# Reshaping a nanobody interface with a Vibrio PTS subunit IIB

The target, PTS sugar transporter subunit IIB from Vibrio: MQHFINYDLTDEIAGRSVVAVMCSGGFTSSMMAQRMQKHVDKLGLPIYVMYASIQALETEDFMSHYGRKIRVVFVSPQVQHYFEYAKKAVADYPMELLKIEFRDFGTMNYEKLVDQAQQVMASQSVELEMVCKSP

The starting nanobody: EVQLVESGGGLVQPGGSLRLSCAASGFISSSATRAWFRQAPGKEREFVAESYADGSTFYGASVVGRFTMSRDDSKNTVYLQMNSLRAEDTAVYYCAAMEMNGGFGDTQYWGQGTLVTVSS

Backbone model:
Amino acid sequence: MQHFINYDLTDEIAGRSVVAVMCSGGFTSSMMAQRMQKHVDKLGLPIYVMYASIQALETEDFMSHYGRKIRVVFVSPQVQHYFEYAKKAVADYPMELLKIEFRDFGTMNYEKLVDQAQQVMASQSVELEMVCKSP
Amino acid sequence: EVQLVESGGGLVQPGGSLRLSCAASGFISSSATRAWFRQAPGKEREFVAESYADGSTFYGASVVGRFTMSRDDSKNTVYLQMNSLRAEDTAVYYCAAMEMNGGFGDTQYWGQGTLVTVSS
Repeated sequence: MQHFINYDLTDEIAGRSVVAVMCSGGFTSSMMAQRMQKHVDKLGLPIYVMYASIQALETEDFMSHYGRKIRVVFVSPQVQHYFEYAKKAVADYPMELLKIEFRDFGTMNYEKLVDQAQQVMASQSVELEMVCKSP
Repeated sequence: EVQLVESGGGLVQPGGSLRLSCAASGFISSSATRAWFRQAPGKEREFVAESYADGSTFYGASVVGRFTMSRDDSKNTVYLQMNSLRAEDTAVYYCAAMEMNGGFGDTQYWGQGTLVTVSS
């Protein structure tokens, strides 16, 4: 069967930062990711938008390949009962988990999600720079 | 080979009701996500409703409160009950199904569509 994500996305990612939309399997989440990708490309942002199952965060194979590449995870409404559990599972990883608001998901507000991702990633870069400059 | 076939489209007056059906031929897991989309002329495909394996359903903002999706896994069929129809609901309605594999990617199936026209 054809998958949205294959075993090695290195060529597709091409060194870009990764933002993920995660769900339990849904058309809305897949379309959100696709529209976010088109939007970041239009803006010239070096971001790859991944679509995956929230359960991938508990999979050693996925995490070994992508766990340190992912900067932001958007959690779709249908899996938000897993939010705190997923947060614990990735506590040692650099990614930030954000809930997608119910209205933003229903209107497919991909522009807002891209804005949120940029804000989070900007904050991560500031925190990294401060650590590197610590006396 | 999985095929999805919509039925129940037609002409209906504003304020009226219509019920769409989507039967699957071939095997689709009961855990598959089932969905309805629509596309009006000159517009992008719009999300209408999505039903997950756990029985929960999610609706697009433009139809919530007016449309109800249901599924009958024993008949491999999903339904869309459309009430309080408006002219802006005129579109080709597509049903779809998705199976996720191993936490990565998916397999998607799409129907050919059924036309709903809401007009006086």

The site centred on target F27, whose ring lay among binder A35, F37, A96, M98, Q108 and W110. Beside it, binder E50 hydrogen-bonded to the backbone of target F27 and T28 and to the T28 side chain. CDR2 reached target Q78, F102 and F105, while CDR3 ran along the target strand from Y51 to S53.

Residues are numbered sequentially along each chain, with no antibody scheme. All structures and binding effects described here were computed, and none was measured. Each mutant was compared with its parent, the best design up to that point.

## CDR2 and the pocket around target F27

The double mutant E50Y, G103L ranked far worse than the starting design. Binder E50 had bonded to target F27 and T28, and binder G103 to the backbone of target S53, but the mutant could not be placed reliably. Replacing a carboxylate with a bulky ring was a plausible cause, although neither mutation was tested alone.

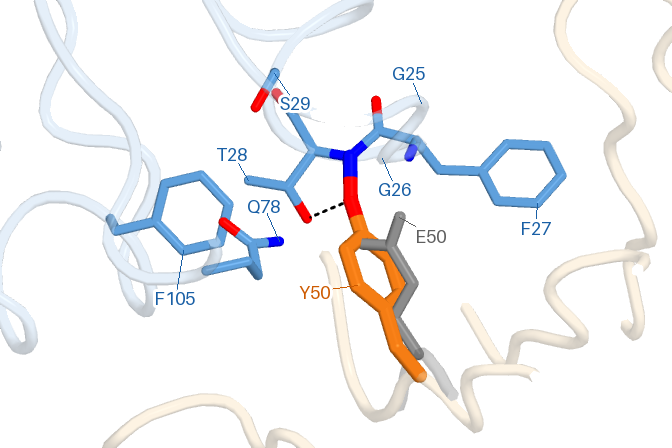
E50Y is shown near target G26, F27 and T28, with the old side chain gray, the new one orange and target residues blue. Only one of the repeated predictions is pictured each time, with dashes for its possible hydrogen bonds; the text goes by what most predictions agree on, which may be fewer bonds.

Combining A96L with G103S left the prediction about level, and neither was kept. Leucine touched target F27 as alanine had, serine preserved the backbone bond to target S53, and binder F104 gained contact with target Y66. Both positions apparently had some spare room.

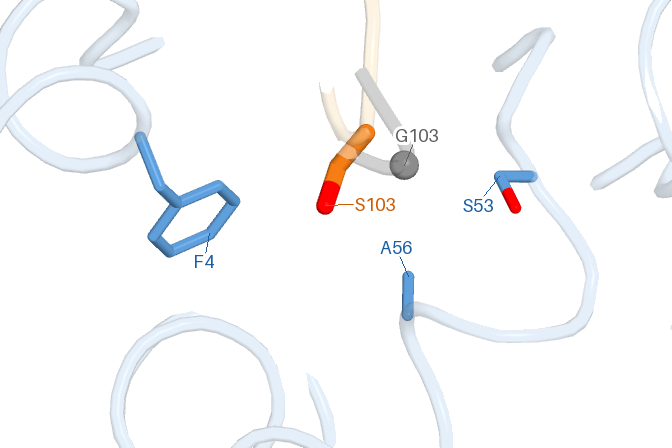
G103S is shown with target F4, S53 and A56.

A35Y with F58L came out far behind. Binder A35 had rested against target F27, and F58 against target F102, F105 and G106; the mutant had no dependable binding geometry. Tyrosine may have crowded the pocket, or leucine may have covered the aromatic patch poorly.

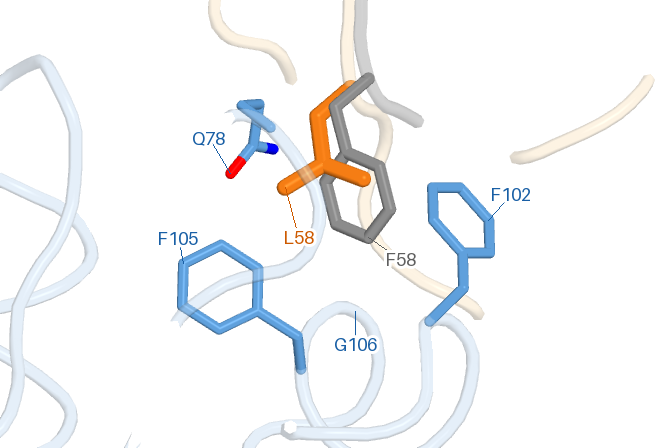
F58L is shown with target Q78, F102, F105 and G106.

## The CDR3 loop and the edge near target Q78

G103V alone strengthened the modelled interaction and gave a new parent. Valine kept the backbone hydrogen bond to target S53 and added contacts with target Q55 and A56, which glycine had no side chain to reach. This extra packing seems to have outweighed a lost contact between binder M100 and target A52.

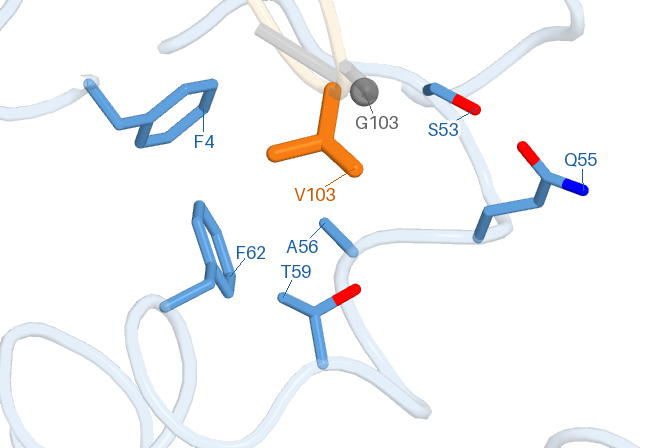
G103V is shown with target S53, Q55, A56 and F62.

Y52F and N101S together ranked better, and both were carried forward. Without its hydroxyl, binder residue 52 lost a hydrogen bond to target Q78, but the ring stayed against that residue and also met target G26. Binder residue 101 went from grazing target F4 to having no lasting contact. CDR3 gained packing elsewhere while several polar links disappeared, including the salt bridge from binder E44 to target R35. Closer nonpolar fit may have compensated, but the credit could not be divided.

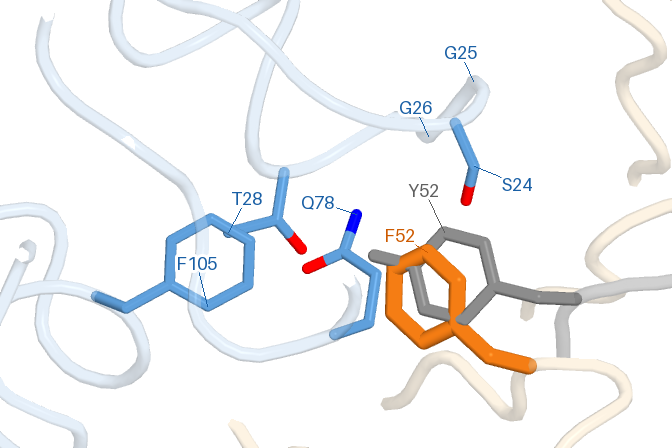
Y52F is shown with target G25, G26 and Q78.

G105Y was predicted to weaken binding and was dropped. Glycine had only brushed target I5, whereas tyrosine lay against target Y7. However, binder V103 lost contact with target F62, suggesting that the loop accommodated the new ring at the expense of its existing fit.

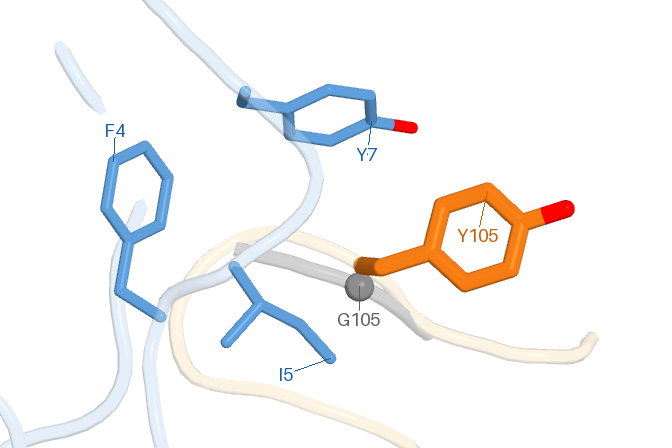
G105Y is shown with target F4, I5 and Y7.

With M100H and D106L, the modelled interaction became much weaker. Binder M100 had spanned target S24, G25, Y51, A52 and S53, of which histidine retained only G25 and S53. Leucine at 106 made fuller contact with target Y51 than aspartate had. A rigid, polar ring probably fitted less well than flexible methionine, although removing the aspartate may also have mattered.

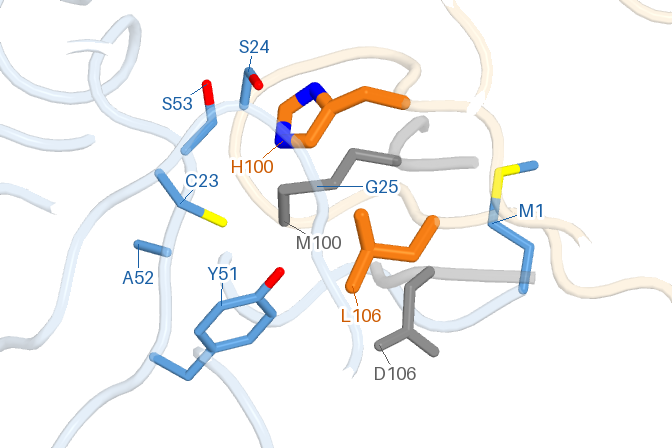
M100H and D106L are shown with target S24, G25, Y51, A52 and S53.

The single mutant F52L ranked worse than its parent. Leucine still reached target Q78 but no longer G26. Binder E50 and M100 also lost some packing, although binder T33 regained a hydrogen bond to the backbone of target G25. A flat ring appeared to suit this surface better than a shorter, branched side chain.

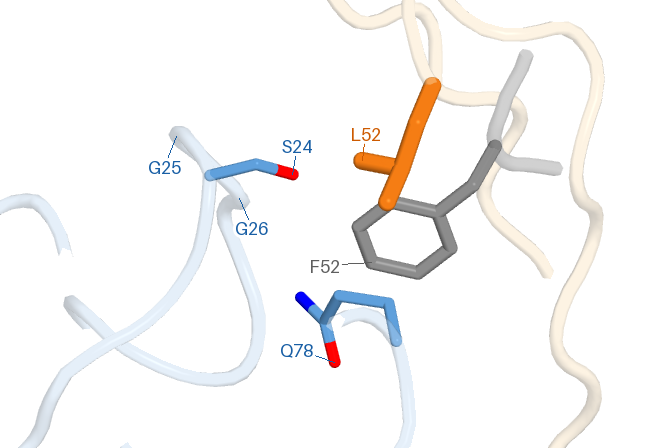
F52L is shown with target S24, G25, G26 and Q78.

When F52L was combined with D54Y, T57N and T107N, the mutant fell far behind, and the parent stood. Leucine again lost target G26, and residue 54 gave up its faint contact with target Q78. Binder positions 57 and 107 had no persistent target partner before or after. The contacts did not clearly explain the larger drop than with F52L alone.

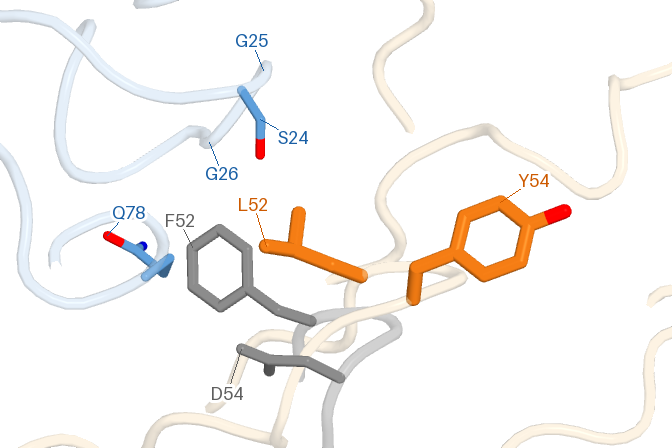
F52L and D54Y are shown with target S24, G25, G26 and Q78.

D54E, G102R, F104L and G105A together made no appreciable difference to the ranking and were not adopted. Binder E54 settled against target Q78, and R102 hydrogen-bonded to target Y7, where the old residues had made only glancing contacts. Leucine at 104 kept target L9, M50 and F62, lost A52 and Y66, and gained Y7. Binder residue 105 remained marginal. Gains and losses may have cancelled.

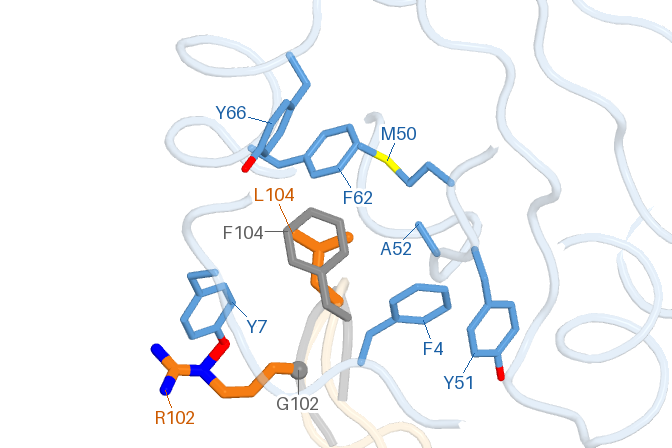
F104L and G102R are shown with target Y7, M50, A52, F62 and Y66.

## The pocket rim and the strand at target S53

Q108R came out ahead in the prediction and became the parent. Arginine maintained glutamine's contact with target F27 and added a hydrogen bond to target S30, while binder M100 lost target A52. The longer side chain probably served both purposes, with its methylene groups beside the ring and its polar tip reaching the serine.

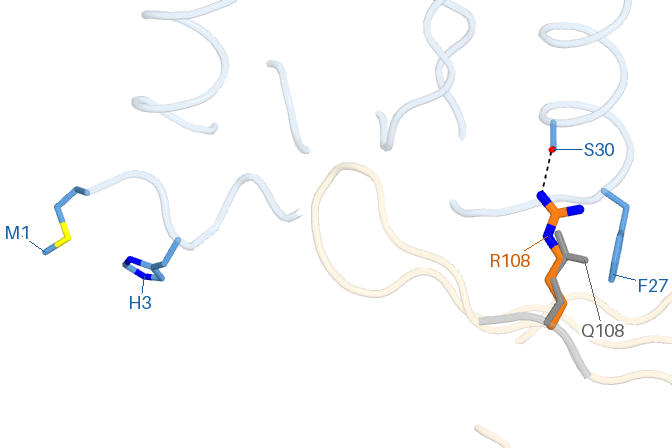
Q108R is shown with target F27 and S30.

The pair T33S, V103A was predicted to strengthen binding and was retained. Serine only skimmed target G25 to F27, whereas threonine had pressed against F27. Alanine lost target A56 but kept F4, F62 and the S53 bond, and its backbone formed new hydrogen bonds to target F4 and N6. The backbone of binder S101 also bonded to target N6. A smaller side chain may have let the target's N-terminal segment approach, although the mutations were not separated.

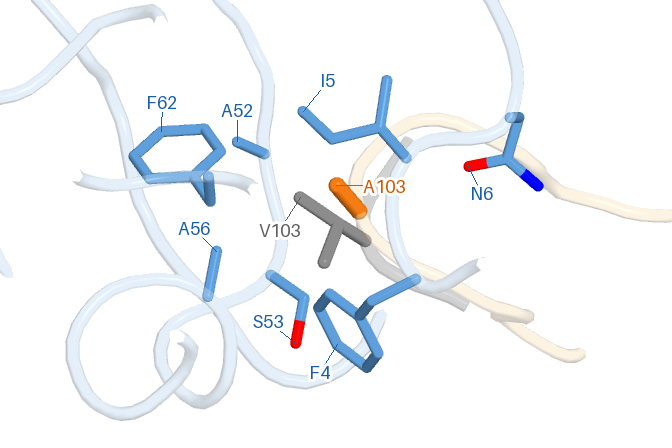
V103A is shown with target F4, N6, S53, A56 and F62.

A103F weakened the modelled interaction, so alanine stayed. The ring reached target A56, T59 and F62, and the S53 bond survived. However, the contacts with target F4 vanished, as did the backbone bonds from binder residues 103 to 105 to target N6. The added bulk seemingly displaced that segment.

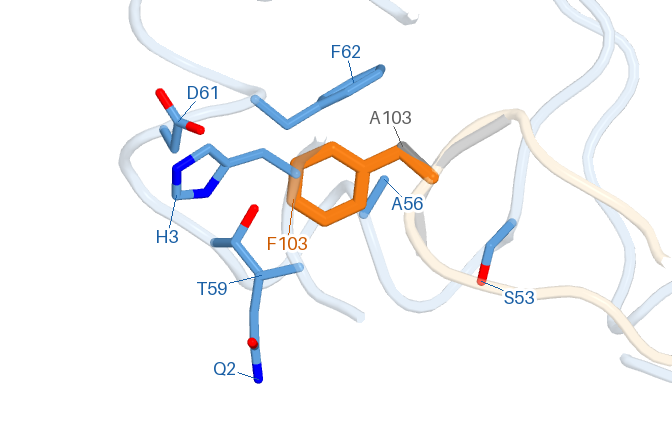
A103F is shown with target S53, A56, T59 and F62.

## Target G25 to T28 and the neighbouring surfaces

E50G ranked far worse, and the parent was unchanged. Glycine removed the side chain that had bonded to target F27 and T28, and no reliable placement was found. Backbone NH groups at the start of a helix lack partners within it, so a carboxylate is well suited to cap them. This single mutation supported the inference that binder E50 anchored the complex, in agreement with the earlier mutant containing E50Y.

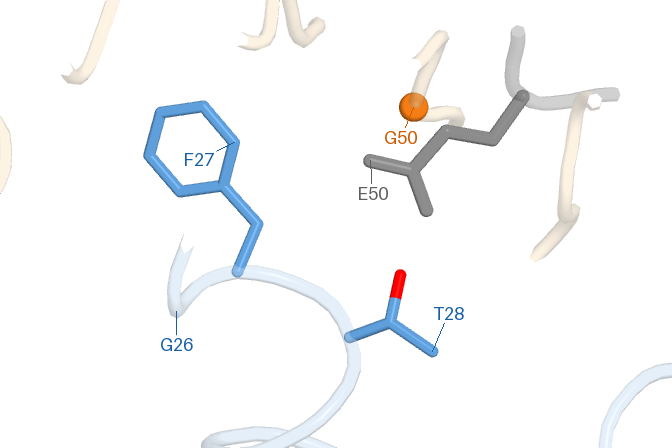
E50G is shown with target G26, F27 and T28.

A mutant carrying S31R, E99R, A103V and G105A ranked better and became the parent. Binder R31 came within grazing distance of target S24 and G25, while residue 99 still had no stable target contact. Valine at 103 regained target A56 and lost F4, N6 and F62, and residue 105 exchanged its bond to target N6 for contact with Y51. The binder shifted, shedding some packing, and its S33 now hydrogen-bonded to the backbone of target G25 and F27. Those bonds may have helped, but no individual mutation could be credited.

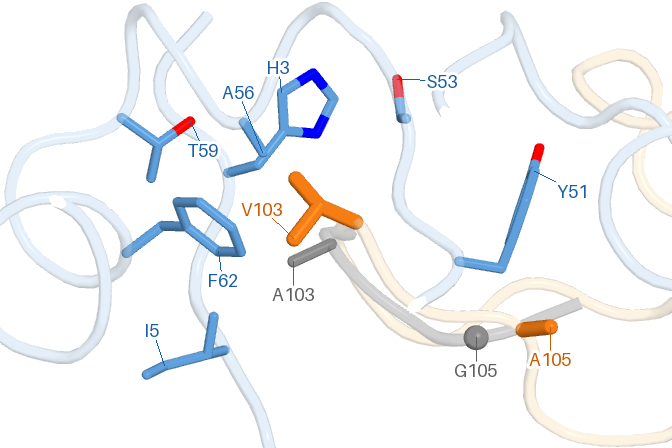
A103V and G105A are shown with target Y51, S53, A56 and F62.

A96Y was predicted to weaken binding greatly and was discarded. Tyrosine touched target M31 as well as F27, and CDR3 gained contacts. Yet binder A35 lost target F27, the backbone of binder S33 parted from target G25, and the salt bridge from binder E44 to target R35, present again in this parent, broke. A pocket that had earlier tolerated leucine was probably overfilled.

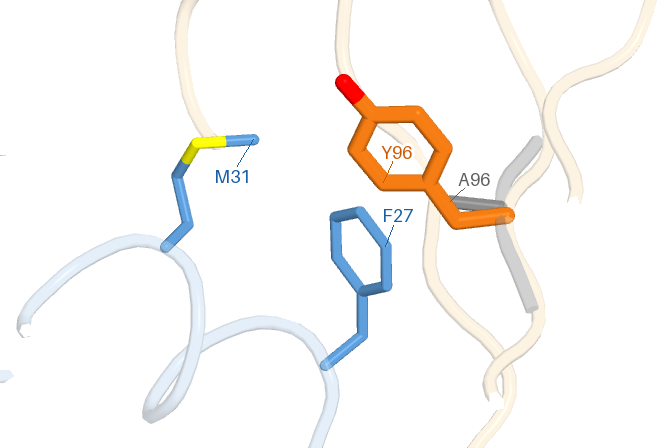
A96Y is shown with target F27 and M31.

A97V with F104Y came out far behind, and neither was kept. Binder residue 97 scarcely met target F27 in either form. Tyrosine at 104 hydrogen-bonded to the backbone of target Y7 but lost L9 and M50, and binder S33 lost its bonds to target G25 and F27. The hydroxyl may have drawn the ring off its hydrophobic patch, or valine may have disturbed the base of CDR3.

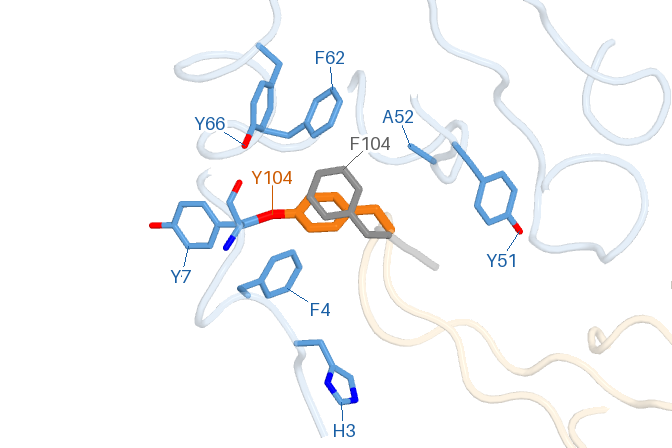
F104Y is shown with target Y7, Y51, A52 and F62.

## The whole interface

The best design carried S31R, T33S, Y52F, E99R, N101S, G103V, G105A and Q108R. It ranked far better than the start, and its interface was predicted with confidence.

Its sequence: EVQLVESGGGLVQPGGSLRLSCAASGFISSRASRAWFRQAPGKEREFVAESFADGSTFYGASVVGRFTMSRDDSKNTVYLQMNSLRAEDTAVYYCAAMRMSGVFADTRYWGQGTLVTVSS

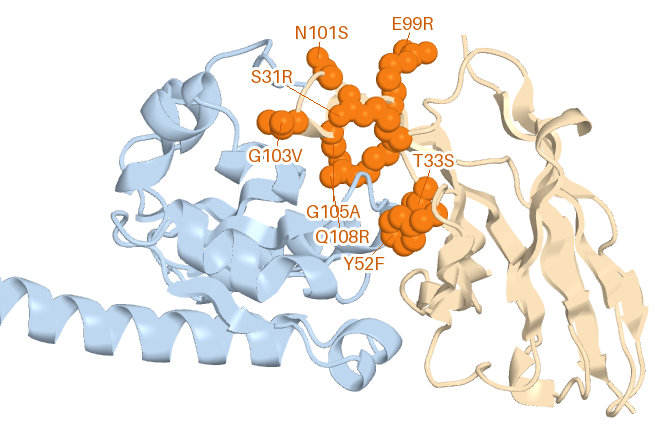
The final complex is shown with the target pale blue, the binder pale orange and the side chains that differ from the start as orange spheres.

The predictions favored glutamate at binder position 50, bonded to target F27 and T28, within a snug enclosure for the F27 ring. Small binder residues A35 and A96 left room for that ring, while F37, M98 and W110, which were never varied, surrounded it. Arginine at 108 added a bond to target S30, and phenylalanine at 52 was preferred to leucine. At 103, the favored designs had compact valine or alanine and a backbone bond to target S53.

Combined mutations gave less direct support for binder S33, an aromatic F58, a flexible M100 and a nonpolar residue at 104. The predictions argued most clearly against removing the carboxylate at 50 or placing large aromatic rings at 96, 103 or 105, where new contacts came at the cost of existing ones.